# Changes to a minibinder against a VanZ-like domain-containing protein

The target was a VanZ-like domain-containing protein from Bacteroidota.

Target sequence: MKYFLPAIVLTLLIAYFSTRGGVSLPVDLMSIDKLEHFFAYFGLAVTFLWGFWKIARLTNRTAWIVFFCCSLYGFGLEIIQYAYFPDRFFELLDIVANICGAFAGLYLFRFFVNKTS

Starting binder sequence: PEEKEKQLKMLIFMNIILDILTILFIIRSIILAIISGNSLEPILEAIIFSIIMTLIQYYMAILALEDMEELEEEERRRRRRRRRRQ

Predicted structure:
């Protein structure tokens, strides 16, 4: 449990800022918004993977479970945003960025673990 | 010794990732505050986010250092047992 506290806090931070609503970005800041979505879910994925790695439960199965859960979490939050804050027009691209971030986190974390073996 | 090195390398990797996320959020918040006519709300959010992220990184470092100290203590106990047999 103690090794998953960083992942839990990041989950709550993502939930808070994703459901906050009301702050629309100008079109010229779309790249920063995409990067923010990417690295948010990148960070979420690697913190969960770090937790599993610390308890010696990191396998291909648990890594893919983390990826799918992060992706599903991101998808659910985007649906909530759309349902309650319909002024968010680019939710589809945000979902793509979330998934890409989670996958990059999965890939790079597993790569780094293999490299340090 | 090899396990301690792995713990340290992983801690560095995780801190770099979290730093990147924090920097991106700070950049976004500053730009948003300027565009919004110097609103303070994005700046306050960036400060709180940075504090929380720093606390997470500190917490992870404490846990990693505690685990490395436990590995060292176990090694010292094994050496004491070997000496007692002689």
């Amino acid at each position: 449990m103690k090794y998953f506290l960083p992942a839990i806090v990041l989950t709550l931070l993502i939930a808070y800022f994703s459901t906050r609503g009301g702050v629309s970005l100008p079109v010229d800041l779309m790249s920063i918004d995409k990067l923010e979505h990417f690295f948010a879910y990148f960070g979420l994925a690697v913190t969960f993977l770090w937790g599993f790695w610390k308890i010696a439960r990191l396998t291909n199965r648990t890594a893919w479970i983390v990826f799918f859960c992060c992706s599903l979490y991101g998808f659910g939050l985007e649906i909530i945003q759309y349902a309650y804050f319909p002024d968010r027009f680019f939710e589809l691209l945000d979902i793509v960025a979330n998934i890409c971030g989670a996958f990059a986190g999965l890939y790079l974390f597993r790569f780094f673990v293999n490299k340090t073996s | 010794p090899e396990e301690k090195e792995k713990q340290l390398k992983m801690l560095i990797f995780m801190n770099i990732i979290l730093d990147i996320l924090t920097i991106l959020f700070i950049i976004r918040s500053i730009i948003l505050a300027i565009i919004s006519g110097n609103s303070l709300e994005p700046i306050l959010e960036a400060i709180i986010f940075s504090i929380i992220m720093t606390l997470i990184q500190y917490y992870m470092a404490i846990l990693a250092l505690e685990d490395m100290e436990e590995l060292e203590e176990e090694e010292r106990r094994r050496r004491r047992r070997r000496r007692r047999r002689q």

All structures and binding outcomes described here were predicted by computation, not measured.

## Candidate 1: aspartate in place of Glu45

In the starting design, which served as the first reference, binder Glu45 on helix 2 touched target Phe17 and formed a salt bridge with target Arg20. The predicted call for aspartate was no difference, and the reference stood. Both contacts survived, suggesting that the shorter acid still had enough reach.

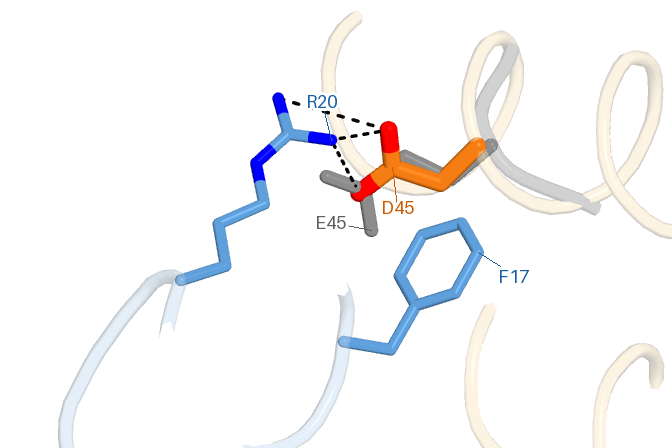
Aspartate (orange) in place of Glu45 (gray), with target Phe17 and Arg20 in blue. Here and below, any dashes link polar atoms that lie close in one sampled model; the text goes by what most predictions agree on, which may be fewer bonds.

## Candidate 2: tryptophan in place of both Lys9 and Tyr59

Binder Lys9 on helix 1 touched target Phe112 and Thr116. Binder Tyr59 on helix 2 lay against target Lys2, Leu5 and Pro6, hydrogen-bonding to the Lys2 backbone. The double substitution was predicted to be neutral for affinity and was dropped. Binder Trp59 reproduced the tyrosine's contacts, while Trp9 only grazed target Phe112, so the larger rings apparently added little.

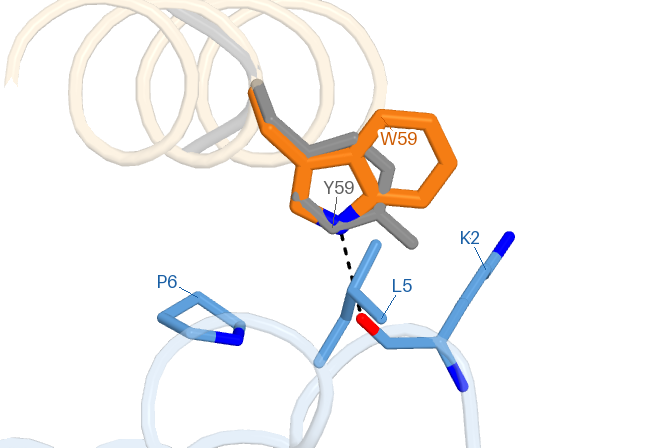
Tryptophan in place of Tyr59, with target Lys2, Leu5 and Pro6.

## Candidate 3: valine in place of Leu24

Binder Leu24 on helix 1 rested on target Leu35 and Phe39. Valine rendered the binder more potent in predicted binding, and this candidate became the reference. The new residue kept both partners and also met target Glu36. A side chain that branches nearer the backbone may have fitted this stretch of target helix more closely.

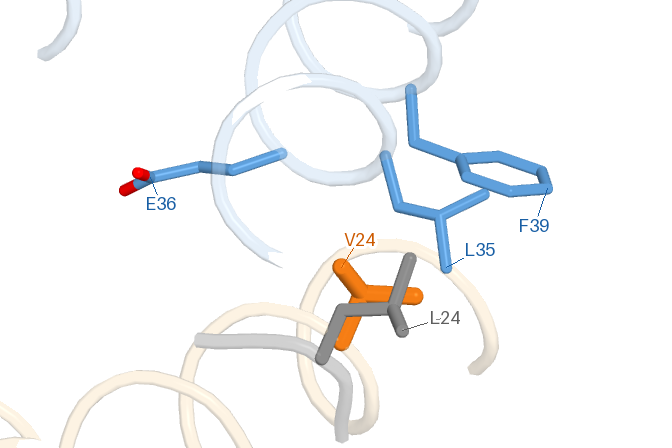
Valine in place of Leu24, with target Leu35, Glu36 and Phe39.

## Candidate 4: lysine in place of Val24, isoleucine in place of Leu63

Binder Val24 contacted target Leu35, Glu36 and Phe39, while binder Leu63 on helix 2 met target Lys2 and Tyr3. The computed call was no difference, so neither change was kept. The isoleucine retained the leucine's partners, and the lysine formed a salt bridge with target Glu36. Nearby, binder Ile20 lost target Phe39 and binder Leu21 lost target Ala40, which may have offset the new charge pair.

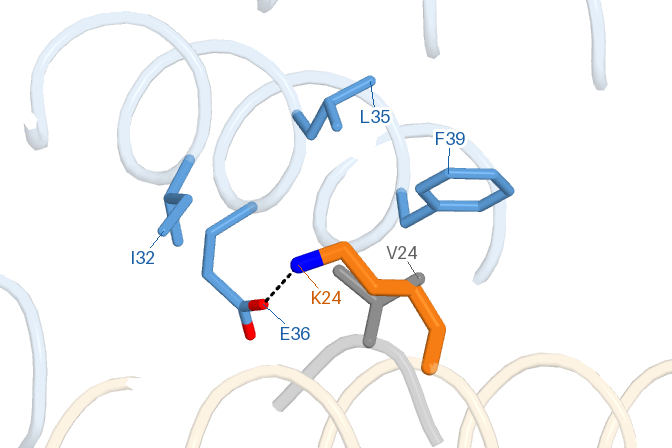
Lysine in place of Val24, with target Ile32, Leu35, Glu36 and Phe39.

## Candidate 5: glutamine in place of Lys6, isoleucine in place of Leu32

Toward opposite ends of helix 1, binder Lys6 touched target Thr116 and binder Leu32 touched target Leu25. The substitutions enhanced predicted affinity, and both entered the reference. The glutamine added a hydrogen bond to target Thr116 and contact with target Trp53, while the isoleucine stayed on Leu25. Binder Ile27 also gained target Ile32. The amide's new interactions offered a plausible explanation, but neither change was tested alone.

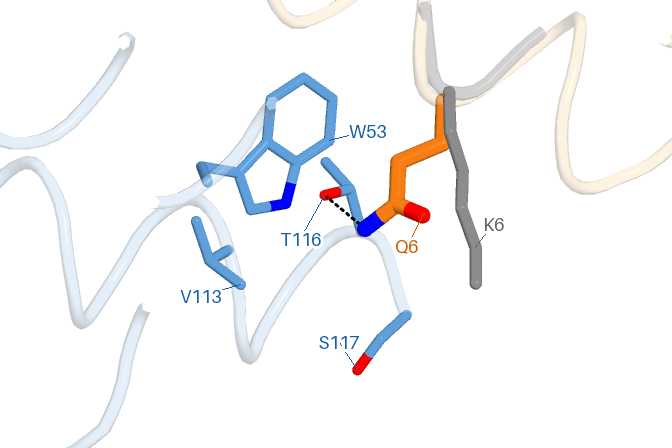
Glutamine in place of Lys6, with target Trp53, Val113, Thr116 and Ser117.

## Candidate 6: glutamate in place of Met10, glutamine in place of Ile20

On helix 1, binder Met10 sat among target Trp53, Phe109, Phe112 and Val113, and binder Ile20 met target Phe39. The pair rendered the binder far less potent in modelled binding and was discarded. The glutamine still reached Phe39, but the glutamate lost Phe109 and Val113, and binder Gln6 lost its hydrogen bond to target Thr116. Placing a charge in a hydrophobic cluster was probably costly, though both changes may have contributed.

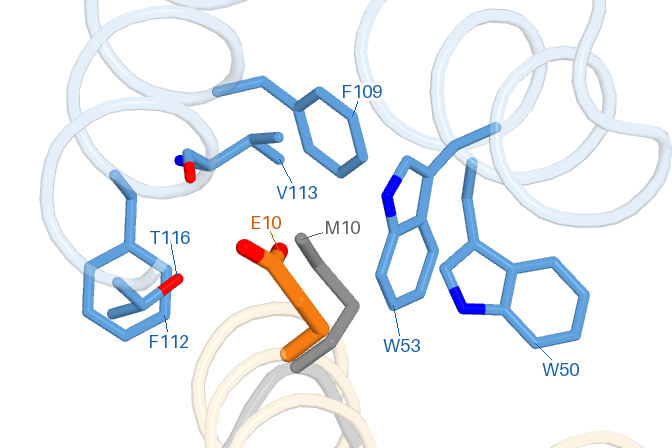
Glutamate in place of Met10, with target Trp53, Phe109, Phe112 and Val113.

## Candidate 7: glycine in place of Lys9

Binder Lys9 lay against target Phe112 and Thr116. For glycine the predicted call was worse, and lysine stayed. Only a faint contact with Phe112 remained. Tryptophan had given up similar contacts in candidate 2 without a net penalty, so glycine's tendency to destabilize helices seemed the likelier cause.

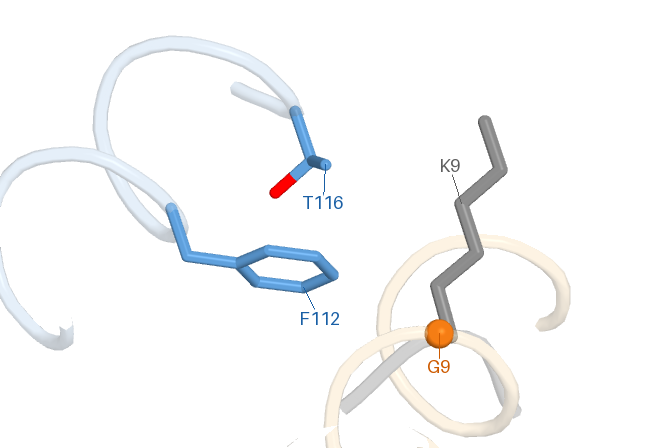
Glycine in place of Lys9, with target Phe112 and Thr116.

## Candidate 8: isoleucine in place of Met10, tyrosine in place of Ile56

Binder Met10 contacted target Trp53, Phe109, Phe112 and Val113, and binder Ile56 on helix 2 contacted target Pro6 and Val9. The substitutions greatly reduced computed affinity and were rejected. Both new residues kept those partners, and the tyrosine added a hydrogen bond to the Pro6 backbone, so the local contacts did not explain the drop. Elsewhere, binder Gln7 lost its hydrogen bond to target Lys54, and binder Ile27 and Ile31 lost target Ile32, perhaps reflecting a shifted fit.

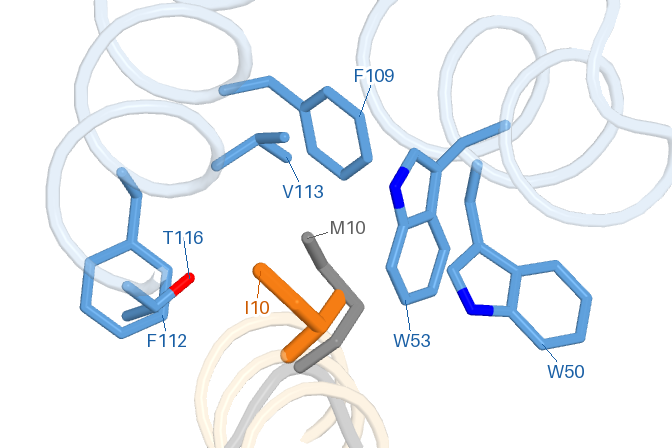
Isoleucine in place of Met10, with target Trp53, Phe109, Phe112 and Val113.

## Candidate 9: isoleucine in place of Phe13, asparagine in place of Ala64

Binder Phe13 on helix 1 nestled against target Leu108, Phe109 and Phe112, while binder Ala64 on helix 2 scarcely reached target Lys54. The changes rendered the binder far less potent in predicted binding, and the reference held. The asparagine hydrogen-bonded to Lys54, but the isoleucine kept only Phe112. Losing the ring's broad hydrophobic contact was a likely cause, although this pair could not isolate it.

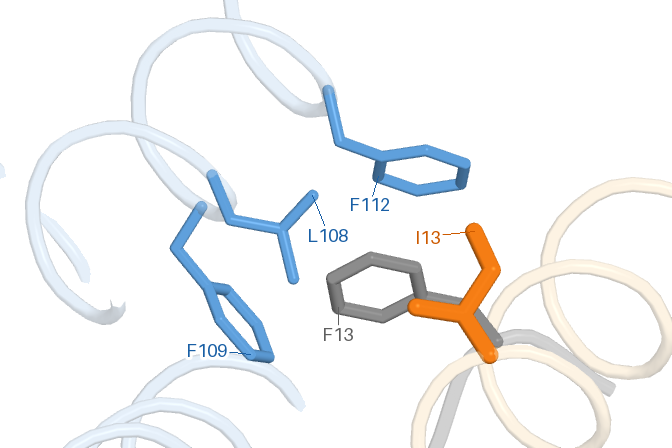
Isoleucine in place of Phe13, with target Leu108, Phe109 and Phe112.

## Candidate 10: proline in place of Glu66

Binder Glu66 on helix 2 had no consistent contact with the target. The modelled call for proline was worse, and the change was dropped. Proline likewise found no lasting partner, so contacts gave no explanation. It lacks the backbone amide hydrogen used in helical bonding and may have distorted helix 2.

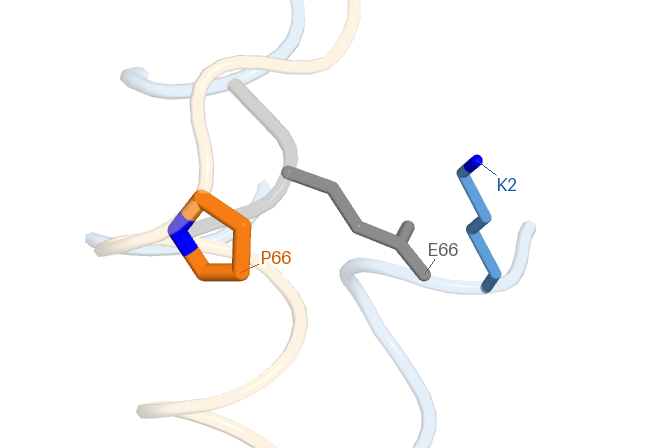
Proline in place of Glu66, with target Lys2.

## Candidate 11: threonine in place of Ile17, isoleucine in place of Val24

On helix 1, binder Ile17 touched target Phe42, and binder Val24 touched target Leu35, Glu36 and Phe39. The substitutions were neutral with respect to predicted affinity and were not adopted. The threonine kept Phe42, while the isoleucine kept Glu36 and Phe39 but lost Leu35. Both resembled their predecessors in branching near the backbone, which may have helped preserve the fit.

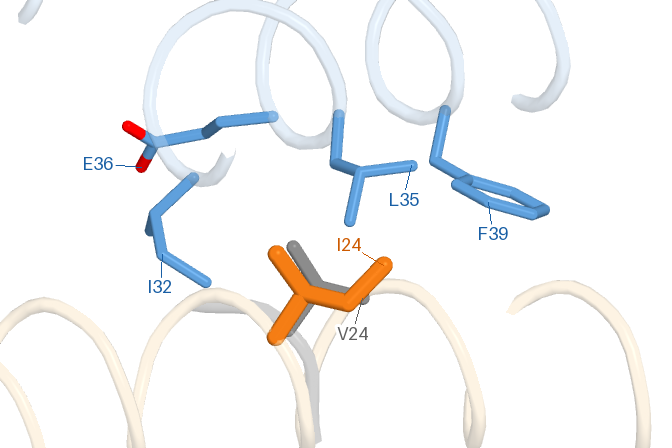
Isoleucine in place of Val24, with target Ile32, Leu35, Glu36 and Phe39.

## Candidate 12: leucine in place of Ile31, phenylalanine in place of Ile48

Binder Ile31 on helix 1 met target Leu29 and Ile32, whereas binder Ile48 on helix 2 had no regular target partner. The pair rendered the binder more potent in computed binding and was carried into the reference. The leucine retained only Leu29, while the phenylalanine reached target Phe17. Binder Leu21 also gained target Leu10 as binder Met53 lost it. The new aromatic contact plausibly helped, though the two changes were never separated.

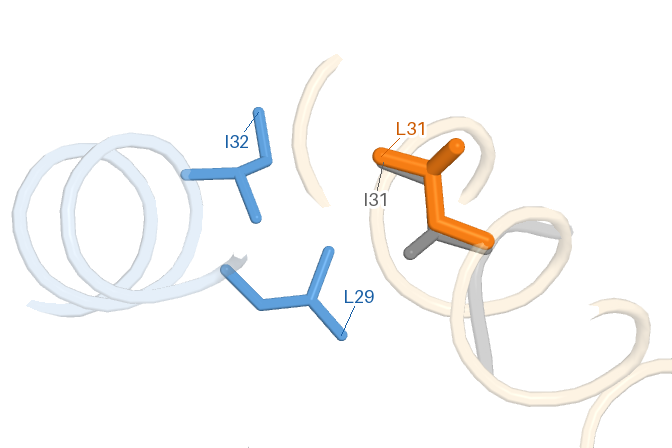
Leucine in place of Ile31, with target Leu29 and Ile32.

## Candidate 13: glutamate in place of Gln7, valine in place of Ile35

On helix 1, binder Gln7 touched target Trp53 and hydrogen-bonded to target Lys54, while binder Ile35 met target Pro26 and Leu29. The predicted call was no difference, leaving the reference unchanged. The glutamate kept Trp53 and formed a salt bridge with Lys54, and the smaller valine lost Leu29. The effects may have been small or may have cancelled.

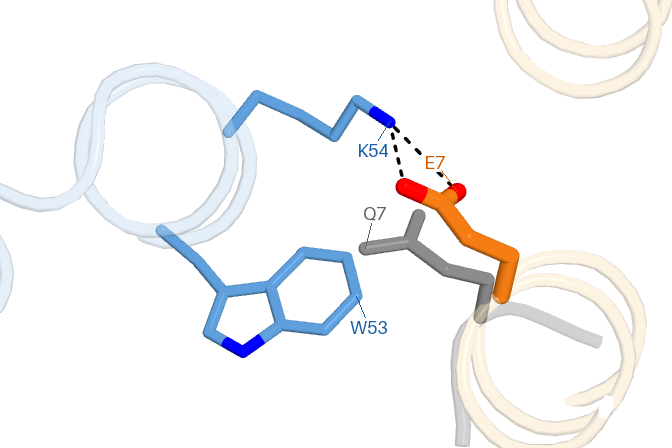
Glutamate in place of Gln7, with target Trp53 and Lys54.

## Candidate 14: aspartate in place of Glu45, alongside Phe48

Binder Glu45 still touched target Phe17 and paired with target Arg20, now with binder Phe48 a helical turn away. The aspartate substitution was again neutral for modelled affinity and was not kept. Both interactions persisted, and binder Phe48 gained target Tyr16. The acid's length appeared to matter little in either setting.

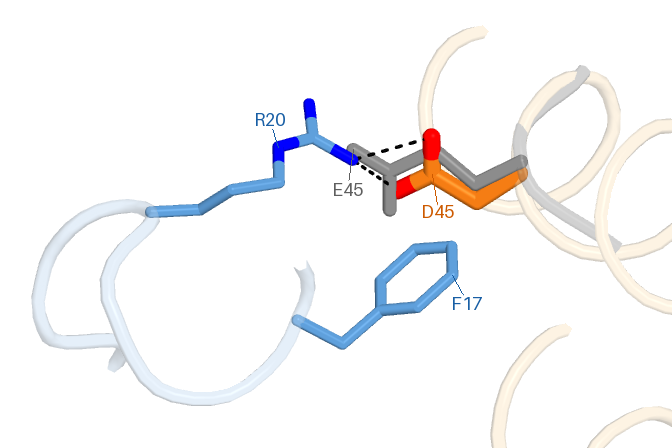
Aspartate in place of Glu45, with target Phe17 and Arg20.

## Candidate 15: tyrosine in place of Phe13

The ring of binder Phe13 lay against target Leu108, Phe109 and Phe112. Tyrosine rendered the binder far less potent in predicted binding and was rejected. Like isoleucine earlier, it kept Phe112 but lost Leu108 and Phe109, this time with no second change involved. The added hydroxyl probably lacked room or a polar partner in this hydrophobic patch, displacing the ring.

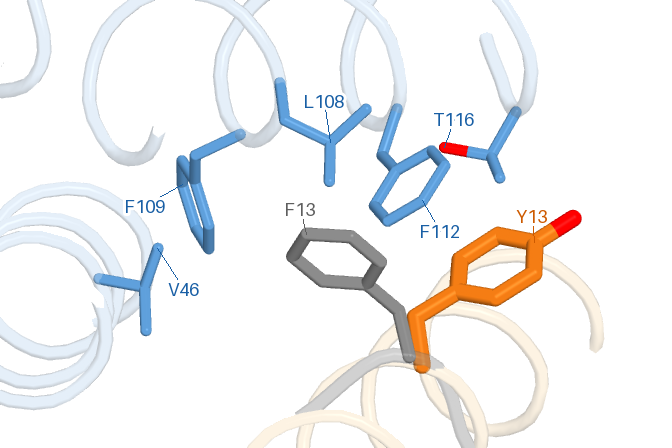
Tyrosine in place of Phe13, with target Val46, Leu108, Phe109 and Phe112.

## Candidate 16: asparagine in place of Phe25, aspartate in place of Tyr59

Binder Phe25 on helix 1 touched target Phe17 and Glu36. Binder Tyr59 covered target Lys2, Leu5 and Pro6 and hydrogen-bonded to the Lys2 backbone. The computed call was no difference, and the reference stood. Both new residues merely brushed the old partners. Binder Glu45 and Phe48 gained interactions with target Tyr16, which may have compensated, or the two lost rings may have contributed little.

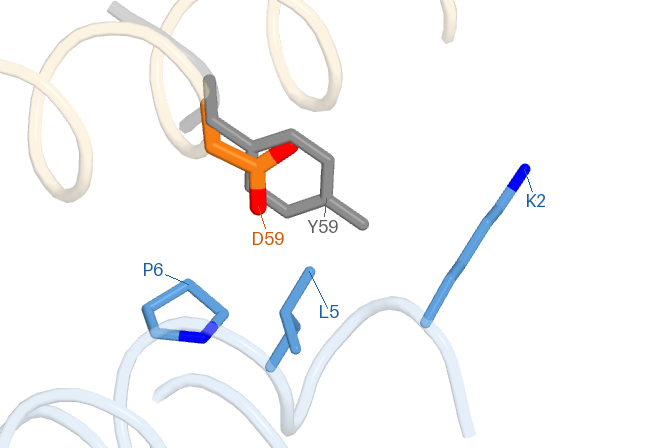
Aspartate in place of Tyr59, with target Lys2, Leu5 and Pro6.

## Candidate 17: valine in place of Arg28, proline in place of Leu63

Binder Arg28 on helix 1 lay along target Ile32 and Glu36 and formed a salt bridge with target Asp33. Binder Leu63 touched target Lys2, Tyr3 and Trp50. The substitutions sharply reduced predicted affinity and were discarded. The valine kept the packing but lost the salt bridge, the proline retained only Tyr3, and binder Asp67 lost its hydrogen bond to that tyrosine. The missing charge pair, a distorted helix 2, or both could have been responsible.

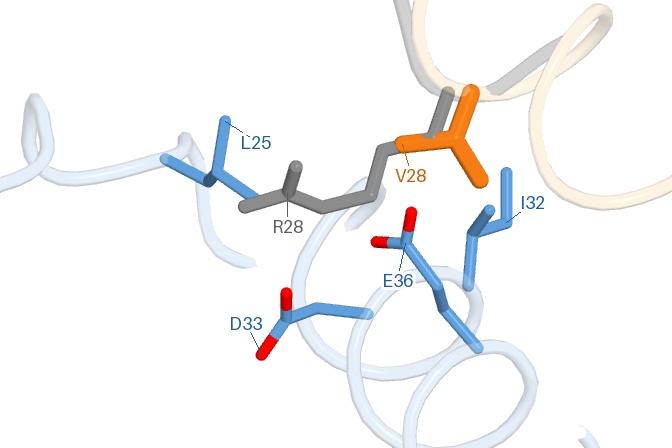
Valine in place of Arg28, with target Leu25, Ile32, Asp33 and Glu36.

## Candidate 18: serine in place of Glu45

Binder Glu45 contacted target Phe17 and made its salt bridge with target Arg20. Serine rendered the binder neither more nor less potent in modelled binding, so glutamate remained. The serine touched Phe17 and hydrogen-bonded to Arg20, suggesting that a polar partner sufficed here even without a negative charge.

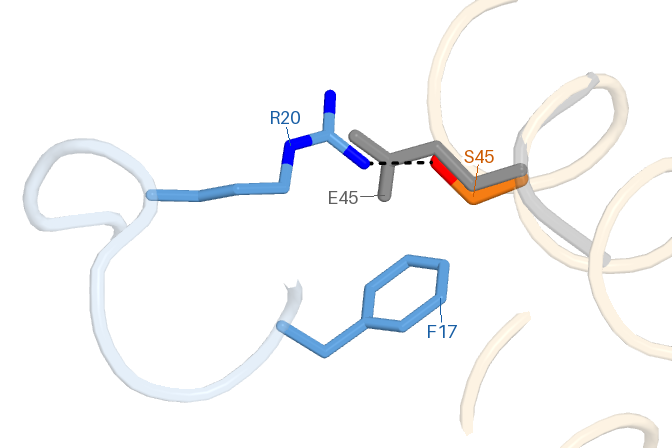
Serine in place of Glu45, with target Phe17 and Arg20.

## Candidate 19: valine in place of Phe49

Binder Phe49 on helix 2 spanned target Leu13 and Phe17. The predicted call for valine was worse, and phenylalanine was retained. The valine reached only Phe17, and contacts elsewhere disappeared, including that of binder Leu21 with target Ala40. The smaller side chain probably left this hydrophobic surface poorly covered.

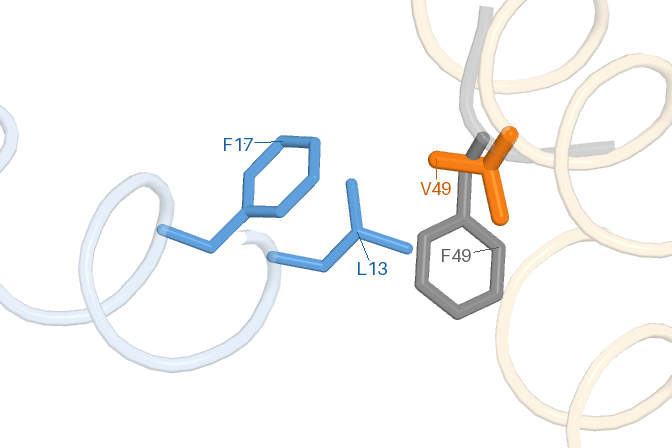
Valine in place of Phe49, with target Leu13 and Phe17.

## The final design

The best design was candidate 12, whose predicted binding was far better than that of the start. It carried glutamine in place of Lys6, valine in place of Leu24, leucine in place of Ile31, isoleucine in place of Leu32 and phenylalanine in place of Ile48. Its interface was modelled with confidence.

Final binder sequence: PEEKEQQLKMLIFMNIILDILTIVFIIRSILIAIISGNSLEPILEAIFFSIIMTLIQYYMAILALEDMEELEEEERRRRRRRRRRQ

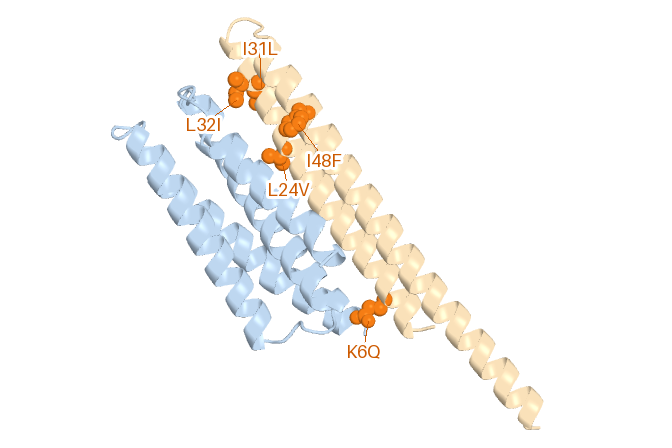
The whole final complex, with the target in pale blue, the binder in pale orange and side chains that differ from the start as orange spheres.

## What the predictions favored for this target

The predictions favored a closely fitted hydrophobic face across both binder helices. The clearest preferences were for phenylalanine at binder position 13, against target Leu108, Phe109 and Phe112, and at position 49, against target Leu13 and Phe17. Binder Met10 also appeared worth keeping among the target's aromatic rings, although it was only replaced alongside other changes. Binder Met14, Leu21, Ile52 and Met60 extended this face but were never varied.

Valine was preferred to leucine at binder position 24, where lysine and isoleucine, which also reached target Glu36, were tolerated in paired changes. The other gains came from binder Gln6 with Ile32, which added hydrogen bonding near target Thr116, and binder Leu31 with Phe48, which added a ring against target Phe17. Binder position 45 accepted each polar partner tried for target Arg20, and positions 25 and 59 together tolerated losing their rings.

The predictions argued against tyrosine at binder position 13, valine at 49, and the helix breakers glycine at 9 and proline at 66. Paired changes also suggested caution over a charge or isoleucine at 10, isoleucine at 13, glutamine at 20, tyrosine at 56, proline at 63 and removal of the salt bridge made by binder Arg28. An added hydrogen bond or salt bridge did not reliably improve predicted binding when hydrophobic contacts were lost with it.